# Editing a Minibinder Against a YgiT-Type Zinc Finger Domain

The target is a YgiT-type zinc finger domain-containing protein from Actinomycetota.

Target sequence: MCPQCAAPLAPAPAPGDECTVGTVAAVVEQRPRWRCRHGHDAGPVLTAARVHDEVVALVAMARRRRLRGDDRCANCGAALTMPARRTVWPLTLTDPDGTVAVTLTLDLPATRCPDCGRDQVPARSVDDVLTTTERLFADG

Starting minibinder, the first parent: MIRTYESSLEYGGYVYHYKVKQYAGADPKYNTFVGSVYREDEPDDDAFFMFSIRTKDISEEEILKRASEKIIKILEEDQ

Structures and outcomes alike are computed: a structure prediction model supplies every effect described here, and nobody has measured binding.

## 1. D46M + M50K

Q: Binder D46 sits in a loop and M50 on the strand that follows. What happens when the acid becomes methionine and the methionine becomes lysine?

A: The variant is a far poorer predicted binder, so the parent stays. In the parent, D46 forms a salt bridge with target R63, its side chain hydrogen-bonds to the backbone of R124, and its own backbone hydrogen-bonds to R65. M50 packs against target A62, A123 and V126. The model no longer places the variant with confidence, so its new contacts can't be read. A likely reason is that one replacement removes a negative charge facing arginines while the other puts a positive charge among small apolar residues. The pair doesn't show which matters more.

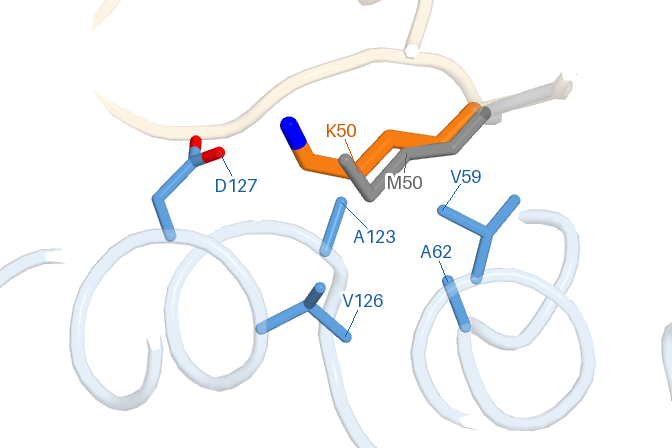
Binder M50K, old side chain in gray and new one in orange, laid onto the parent's pose near target residues V59, A62, A123, V126 and D127 in blue. These views use one predicted model apiece and draw its polar contacts as dashes; the discussion ignores those that don't recur across predictions.

## 2. A26I + E42R

Q: A26 and E42 both lie in binder loops. Can the first take a larger apolar side chain while the second switches from acid to base?

A: The variant underperforms the parent in silico by a wide margin and is dropped. The parent's A26 makes a backbone hydrogen bond to target D53, and E42 forms a salt bridge with target R65. With both replacements, the predicted pose becomes unreliable. Arginine at 42 would set like charge against like at R65, which probably hurts. The bulk of isoleucine at 26 may also disturb a close contact, but the two effects can't be separated here.

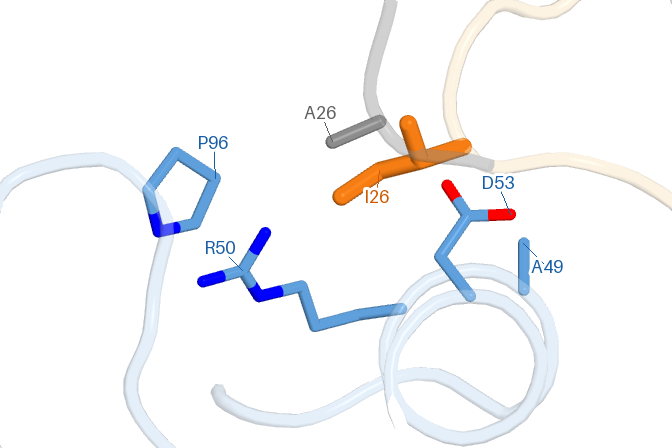
Binder A26I near target residues A49, R50, D53 and P96.

## 3. D46P + M50A

Q: Positions 46 and 50 change together again, this time to proline in the loop and alanine on the strand. How does this pair fare?

A: It is predicted to destabilize the complex severely, and the parent is kept. The same parent contacts are at stake: D46 with target R63, R65 and R124, and M50 with the apolar patch of A62, A123 and V126. No dependable pose comes back. Proline carries no charge to pair with arginine, and alanine offers much less apolar surface than methionine, so both replacements plausibly cost something. Their shares remain unknown.

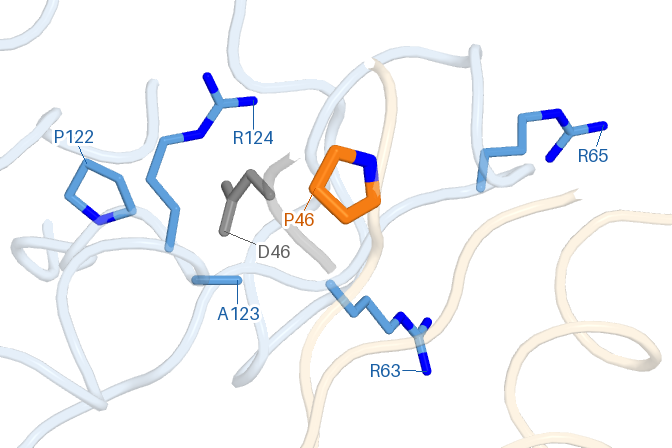
Binder D46P near target residues R63, R65, P122, A123 and R124.

## 4. F49Q + S52F

Q: F49 and S52 share a binder strand. What if the aromatic side chain moves, in effect, from 49 to 52, leaving glutamine behind?

A: The variant is predicted to bind far more weakly, and the parent carries on. In the parent, F49 packs against target R64 and S52 rests against target V59. The model gives no trustworthy placement for the variant. Glutamine is polar and lacks the aromatic face that F49 offers R64, while phenylalanine at 52 is much bulkier than serine. Either change could be responsible.

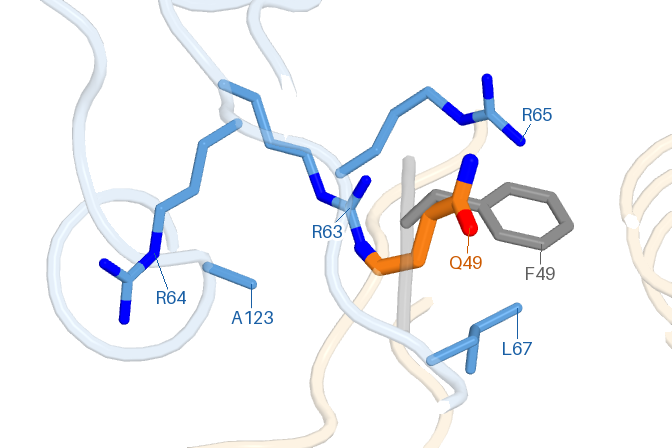
Binder F49Q near target residues R63, R64, R65, L67 and A123.

## 5. Y38N + S52N

Q: Y38, on a binder strand, only grazes target D127, and S52 packs on target V59. Does asparagine suit both places?

A: This pair is a far poorer predicted binder than the parent, which remains in place. Here the pose can be read. N38 has no steady contact with the target, and N52 makes only light contact with V56 and V59. Larger losses appear elsewhere: E42 gives up its salt bridge with target R65, E77 loses its own with R64, and I74 no longer packs on R64. A26 gains packing on R50. The lost charge pairs fit the poor result, but the contacts don't show which replacement sets them off.

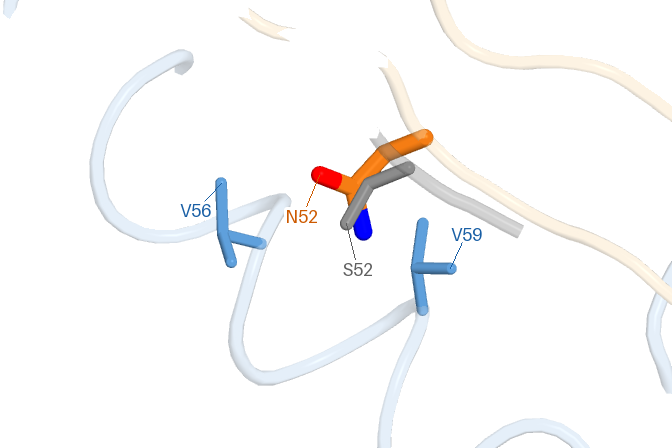
Binder S52N near target residues V56 and V59.

## 6. Y23L + F49G

Q: Two aromatic residues on binder strands are replaced, Y23 by leucine and F49 by glycine. Is apolar character, or simply less bulk, enough?

A: The variant is predicted to destabilize the complex strongly, so the parent is retained. Y23 packs on target H52, V55 and L130 in the parent, and F49 packs on R64. After the replacements, the model has no firm view of how the binder sits. Leucine stays apolar but loses the aromatic ring, and glycine has no side chain to cover R64. Loss of aromatic surface is a reasonable inference, though not one assigned to either position.

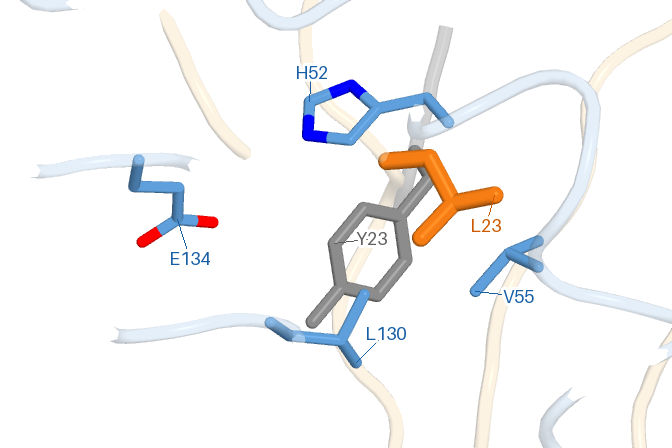
Binder Y23L laid onto the parent's pose, near target residues H52, V55, L130 and E134.

## 7. V34L + R39A

Q: V34 and R39 lie on the same binder strand. What does a slightly larger apolar side chain at 34 do, alongside a trimmed one at 39?

A: The variant performs about the same as the parent in silico, and neither replacement is carried forward. V34 packs on target V59; L34 reaches V56, V59 and L130. R39 makes only slight contact with target L67, and A39 makes none that lasts. Around them, Y14 gains packing on L67 and D46 on R65, while T32 shifts from V55 to V56. Leucine's extra apolar contact may offset small losses, but the prediction shows no net gain.

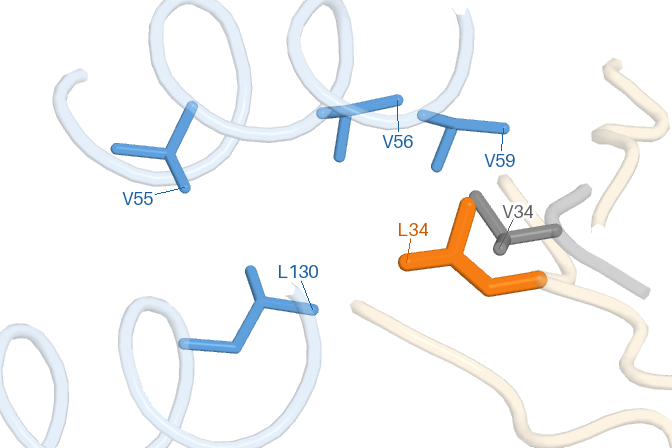
Binder V34L near target residues V55, V56, V59 and L130.

## 8. S36R + E77T

Q: S36 is on a binder strand beside target D127, and E77 is on the helix facing target R64. What if 36 gains a positive charge and 77 loses its negative one?

A: The variant is predicted to bind far more weakly, and the parent is unchanged. S36 barely meets D127 in the parent, whereas E77 has a salt bridge with R64. The variant's pose is too uncertain to interpret. Threonine can't replace the charge of E77, which may explain part of the loss. Arginine near an aspartate looks favorable on charge alone, so the contacts don't explain what S36R contributes.

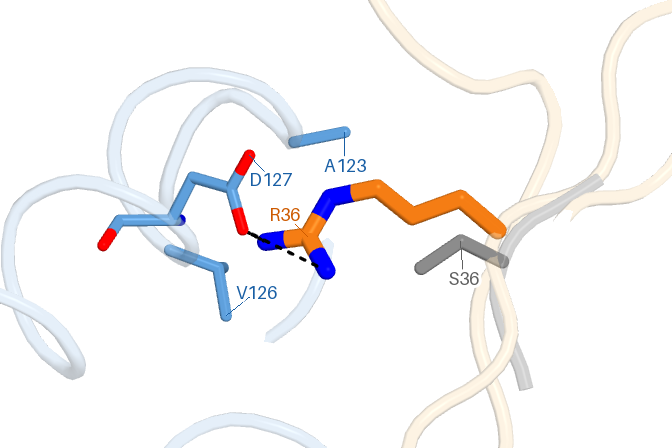
Binder S36R near target residues A123, V126 and D127.

## 9. D46L + D78H

Q: Two binder acids, D46 in the loop and D78 on the helix, become leucine and histidine. Can the interface do without them?

A: The variant underperforms greatly in silico, and the parent holds its place. D46 pairs with target R63 and also hydrogen-bonds to R65 and R124, as described above; D78 forms a salt bridge with target R66. The model can't settle on a pose once both change. Removing two negative charges from an arginine-rich surface is the likely problem, with no way to divide the cost between them.

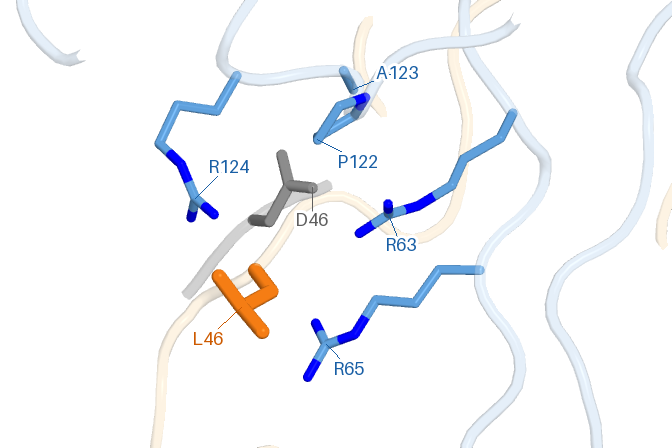
Binder D46L laid onto the parent's pose, near target residues R63, R65, P122, A123 and R124.

## 10. G25S + F48V

Q: G25 is in a binder loop close to target A49, H52 and D53, and F48 lies on a strand against target R65 and L67. What do a small polar side chain at 25 and a smaller apolar one at 48 do?

A: The variant outperforms the parent in silico and becomes the new parent, carrying both replacements. S25 forms a hydrogen bond to D53, where glycine made only light contact. V48 keeps the backbone pairing with R65 and the packing on it, but gives up L67. Elsewhere, A26 gains R50 and V34 gains L130, T32 moves from V55 to V56, and A24 and I74 lose contacts. The new polar contact at 25 may help, but F48V can't be ruled out as the source.

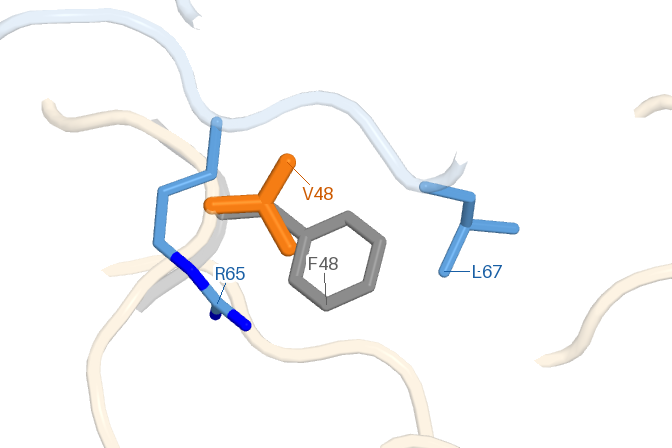
Binder F48V near target residues R65 and L67.

## 11. S25N + D46A

Q: The serine now at 25 becomes asparagine, and D46 is cut back to alanine. Do these loop positions tolerate the change?

A: This is a far poorer predicted binder, so both replacements are discarded. In the current parent, S25 hydrogen-bonds to target D53. D46 packs on target R65 and R124, with its side chain bonded to the backbone of R124 and its own backbone bonded to R65. The variant yields no pose worth reading. Alanine removes both the charge and the polar group of D46, a plausible cause, but S25N changes at the same time.

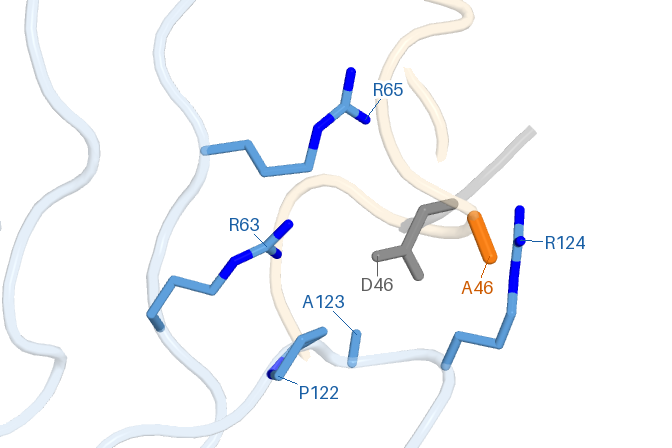
Binder D46A laid onto the parent's pose, near target residues R63, R65, P122, A123 and R124.

## 12. Y23L + D44W

Q: Leucine returns at strand position 23, now with tryptophan replacing the loop acid D44. Does this combination work?

A: It is predicted to destabilize the complex by a large amount, and the parent stays. Y23 packs on target H52, L130 and E134, while D44 forms salt bridges with target R65 and R124. Neither set of contacts can be traced in the variant, whose placement is unclear. Tryptophan is large but neutral, so it can't answer two arginines as aspartate does. Leucine again removes an aromatic ring, leaving two possible causes.

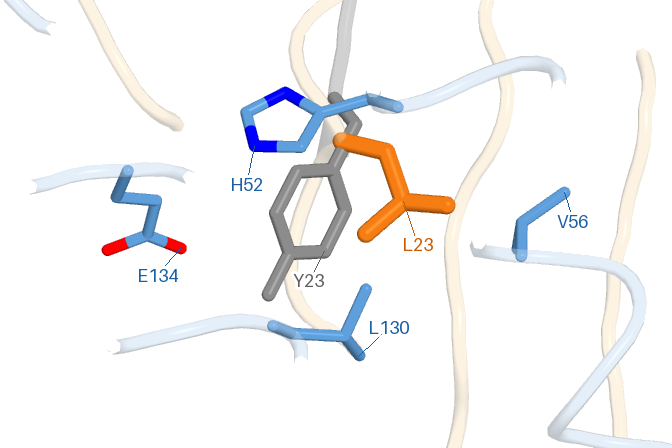
Binder Y23L laid onto the parent's pose, near target residues H52, V56, L130 and E134.

## 13. E42M + D46R

Q: Both loop acids that meet target R65 are replaced, E42 by methionine and D46 by arginine. How much does their acidity matter?

A: The variant is predicted to bind much more weakly, leaving the parent as it was. E42 both packs on R65 and forms a salt bridge with it, and D46 contacts R65 and R124. The model loses its confidence in the pose. One replacement removes a negative charge and the other reverses one, so repulsion and lost pairing around the target's arginines are likely contributors.

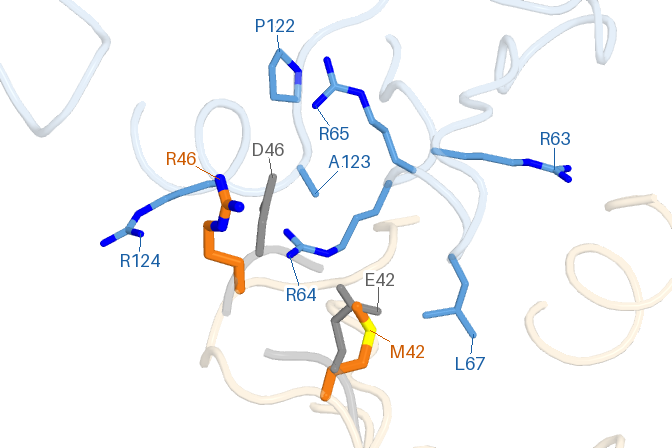
Binder E42M and D46R near target residues R63, R64, R65, L67, P122, A123 and R124.

## 14. E42D + S52N

Q: What if E42 becomes the shorter acid, aspartate, while S52 on the strand becomes asparagine?

A: The variant is a better predicted binder, and both replacements pass into the parent. D42 keeps the salt bridge with target R65, though not the packing that glutamate added. N52 lightly meets target V56 as well as V59, where serine touched only V59. Keeping the negative charge at 42 fits the result, but these modest contact changes don't fully explain the gain.

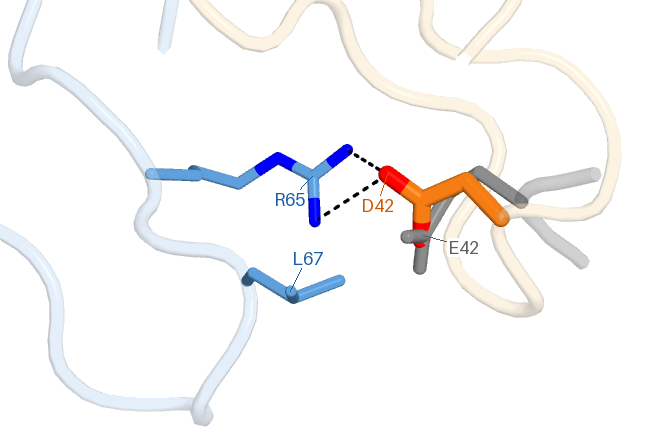
Binder E42D near target residues R65 and L67.

## 15. A26I + D27W

Q: Neighboring loop residues A26 and D27 become isoleucine and tryptophan. Does more apolar surface help at this edge?

A: The variant underperforms badly in silico, and the parent is kept. The pose is readable: I26 still packs on target R50 and adds A49, but the backbone hydrogen bond that A26 made to D53 is gone. W27 packs on target P96, whereas D27 only brushed D53. The added bulk may have cost the loop its polar contact, with the new packing failing to make up for it.

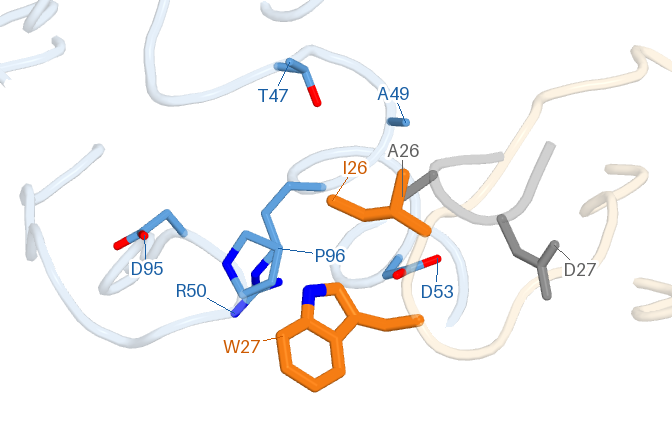
Binder A26I and D27W near target residues T47, A49, R50, D53, D95 and P96.

## 16. Y14L + Y23N

Q: Two strand tyrosines are replaced, Y14 by leucine and Y23 by asparagine. Are their rings needed?

A: The variant is a far poorer predicted binder, and the parent remains. Y14 has no steady target contact in this parent, while Y23 packs on target H52 and L130. The model finds no convincing pose. Asparagine is small and polar, a poor substitute for an aromatic side chain against those two residues. That makes Y23N the easier loss to rationalize, though Y14L is not cleared.

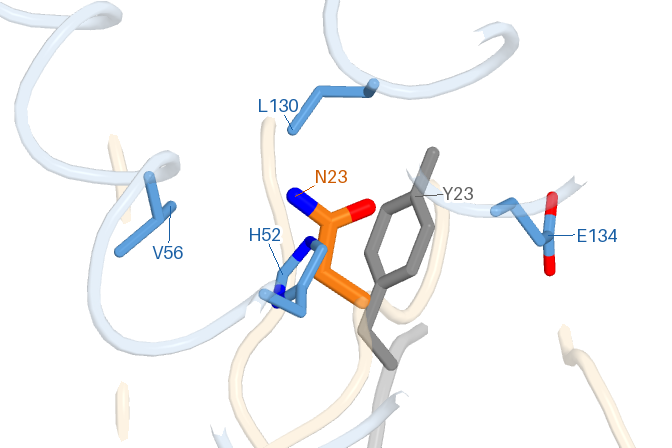
Binder Y23N laid onto the parent's pose, near target residues H52, V56, L130 and E134.

## 17. T32S + S36F

Q: On one binder strand, T32 is trimmed to serine and S36 grows into phenylalanine. What does the exchange bring?

A: The variant is predicted to bind more tightly than the parent and replaces it. T32 packs on target H52 and V56; S32 keeps H52, adds a hydrogen bond to it, and lets V56 go. S36 barely reaches target D127, while F36 packs on it. The larger side chain at 36 plausibly supplies useful contact surface, but the gain belongs to the pair.

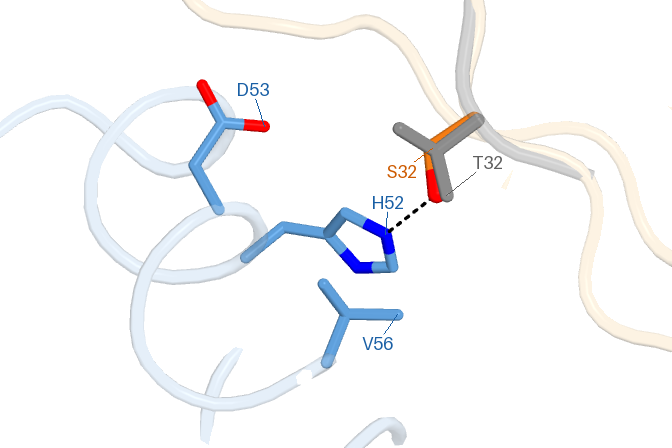
Binder T32S near target residues H52, D53 and V56.

## The final design

The last variant is the best of the series and is predicted to bind far more tightly than the starting design. It carries G25S, T32S, S36F, E42D, F48V and S52N.

Final sequence: MIRTYESSLEYGGYVYHYKVKQYASADPKYNSFVGFVYREDDPDDDAVFMFNIRTKDISEEEILKRASEKIIKILEEDQ

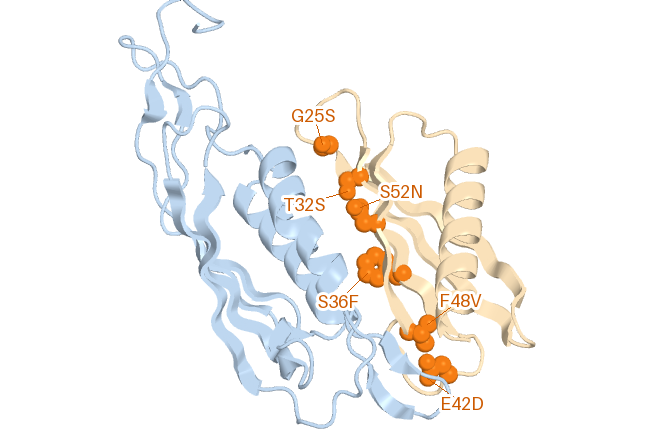
The whole final complex, with the target in pale blue, the binder in pale orange, and the side chains that differ from the start as orange spheres.

## What this target wants from a binder

The predictions favor an acidic binder loop against the target's arginines. D42, D44, D45 and D46 pair with R65, R124 or both, and D78 on the helix pairs with R64 and R66. All five replacements tried at D46 fare far worse, always alongside another edit. At 42, aspartate is accepted where arginine and methionine are not.

They also favor an aromatic residue at 23, against H52 and L130, and at 49, against R64. M50 appears to need a sizeable apolar side chain for the patch of V59, A62, A123 and V126. Near D53, a small residue at 26 looks safest, and serine at 25 fits well. Phenylalanine at 36 is promising beside D127.

What to avoid, then, is neutral or basic residues in the acidic loop, polar or shrunken ones at 23, 49 and 50, and bulk at 26. Every variant changes two positions, so these are patterns to test singly, not settled rules.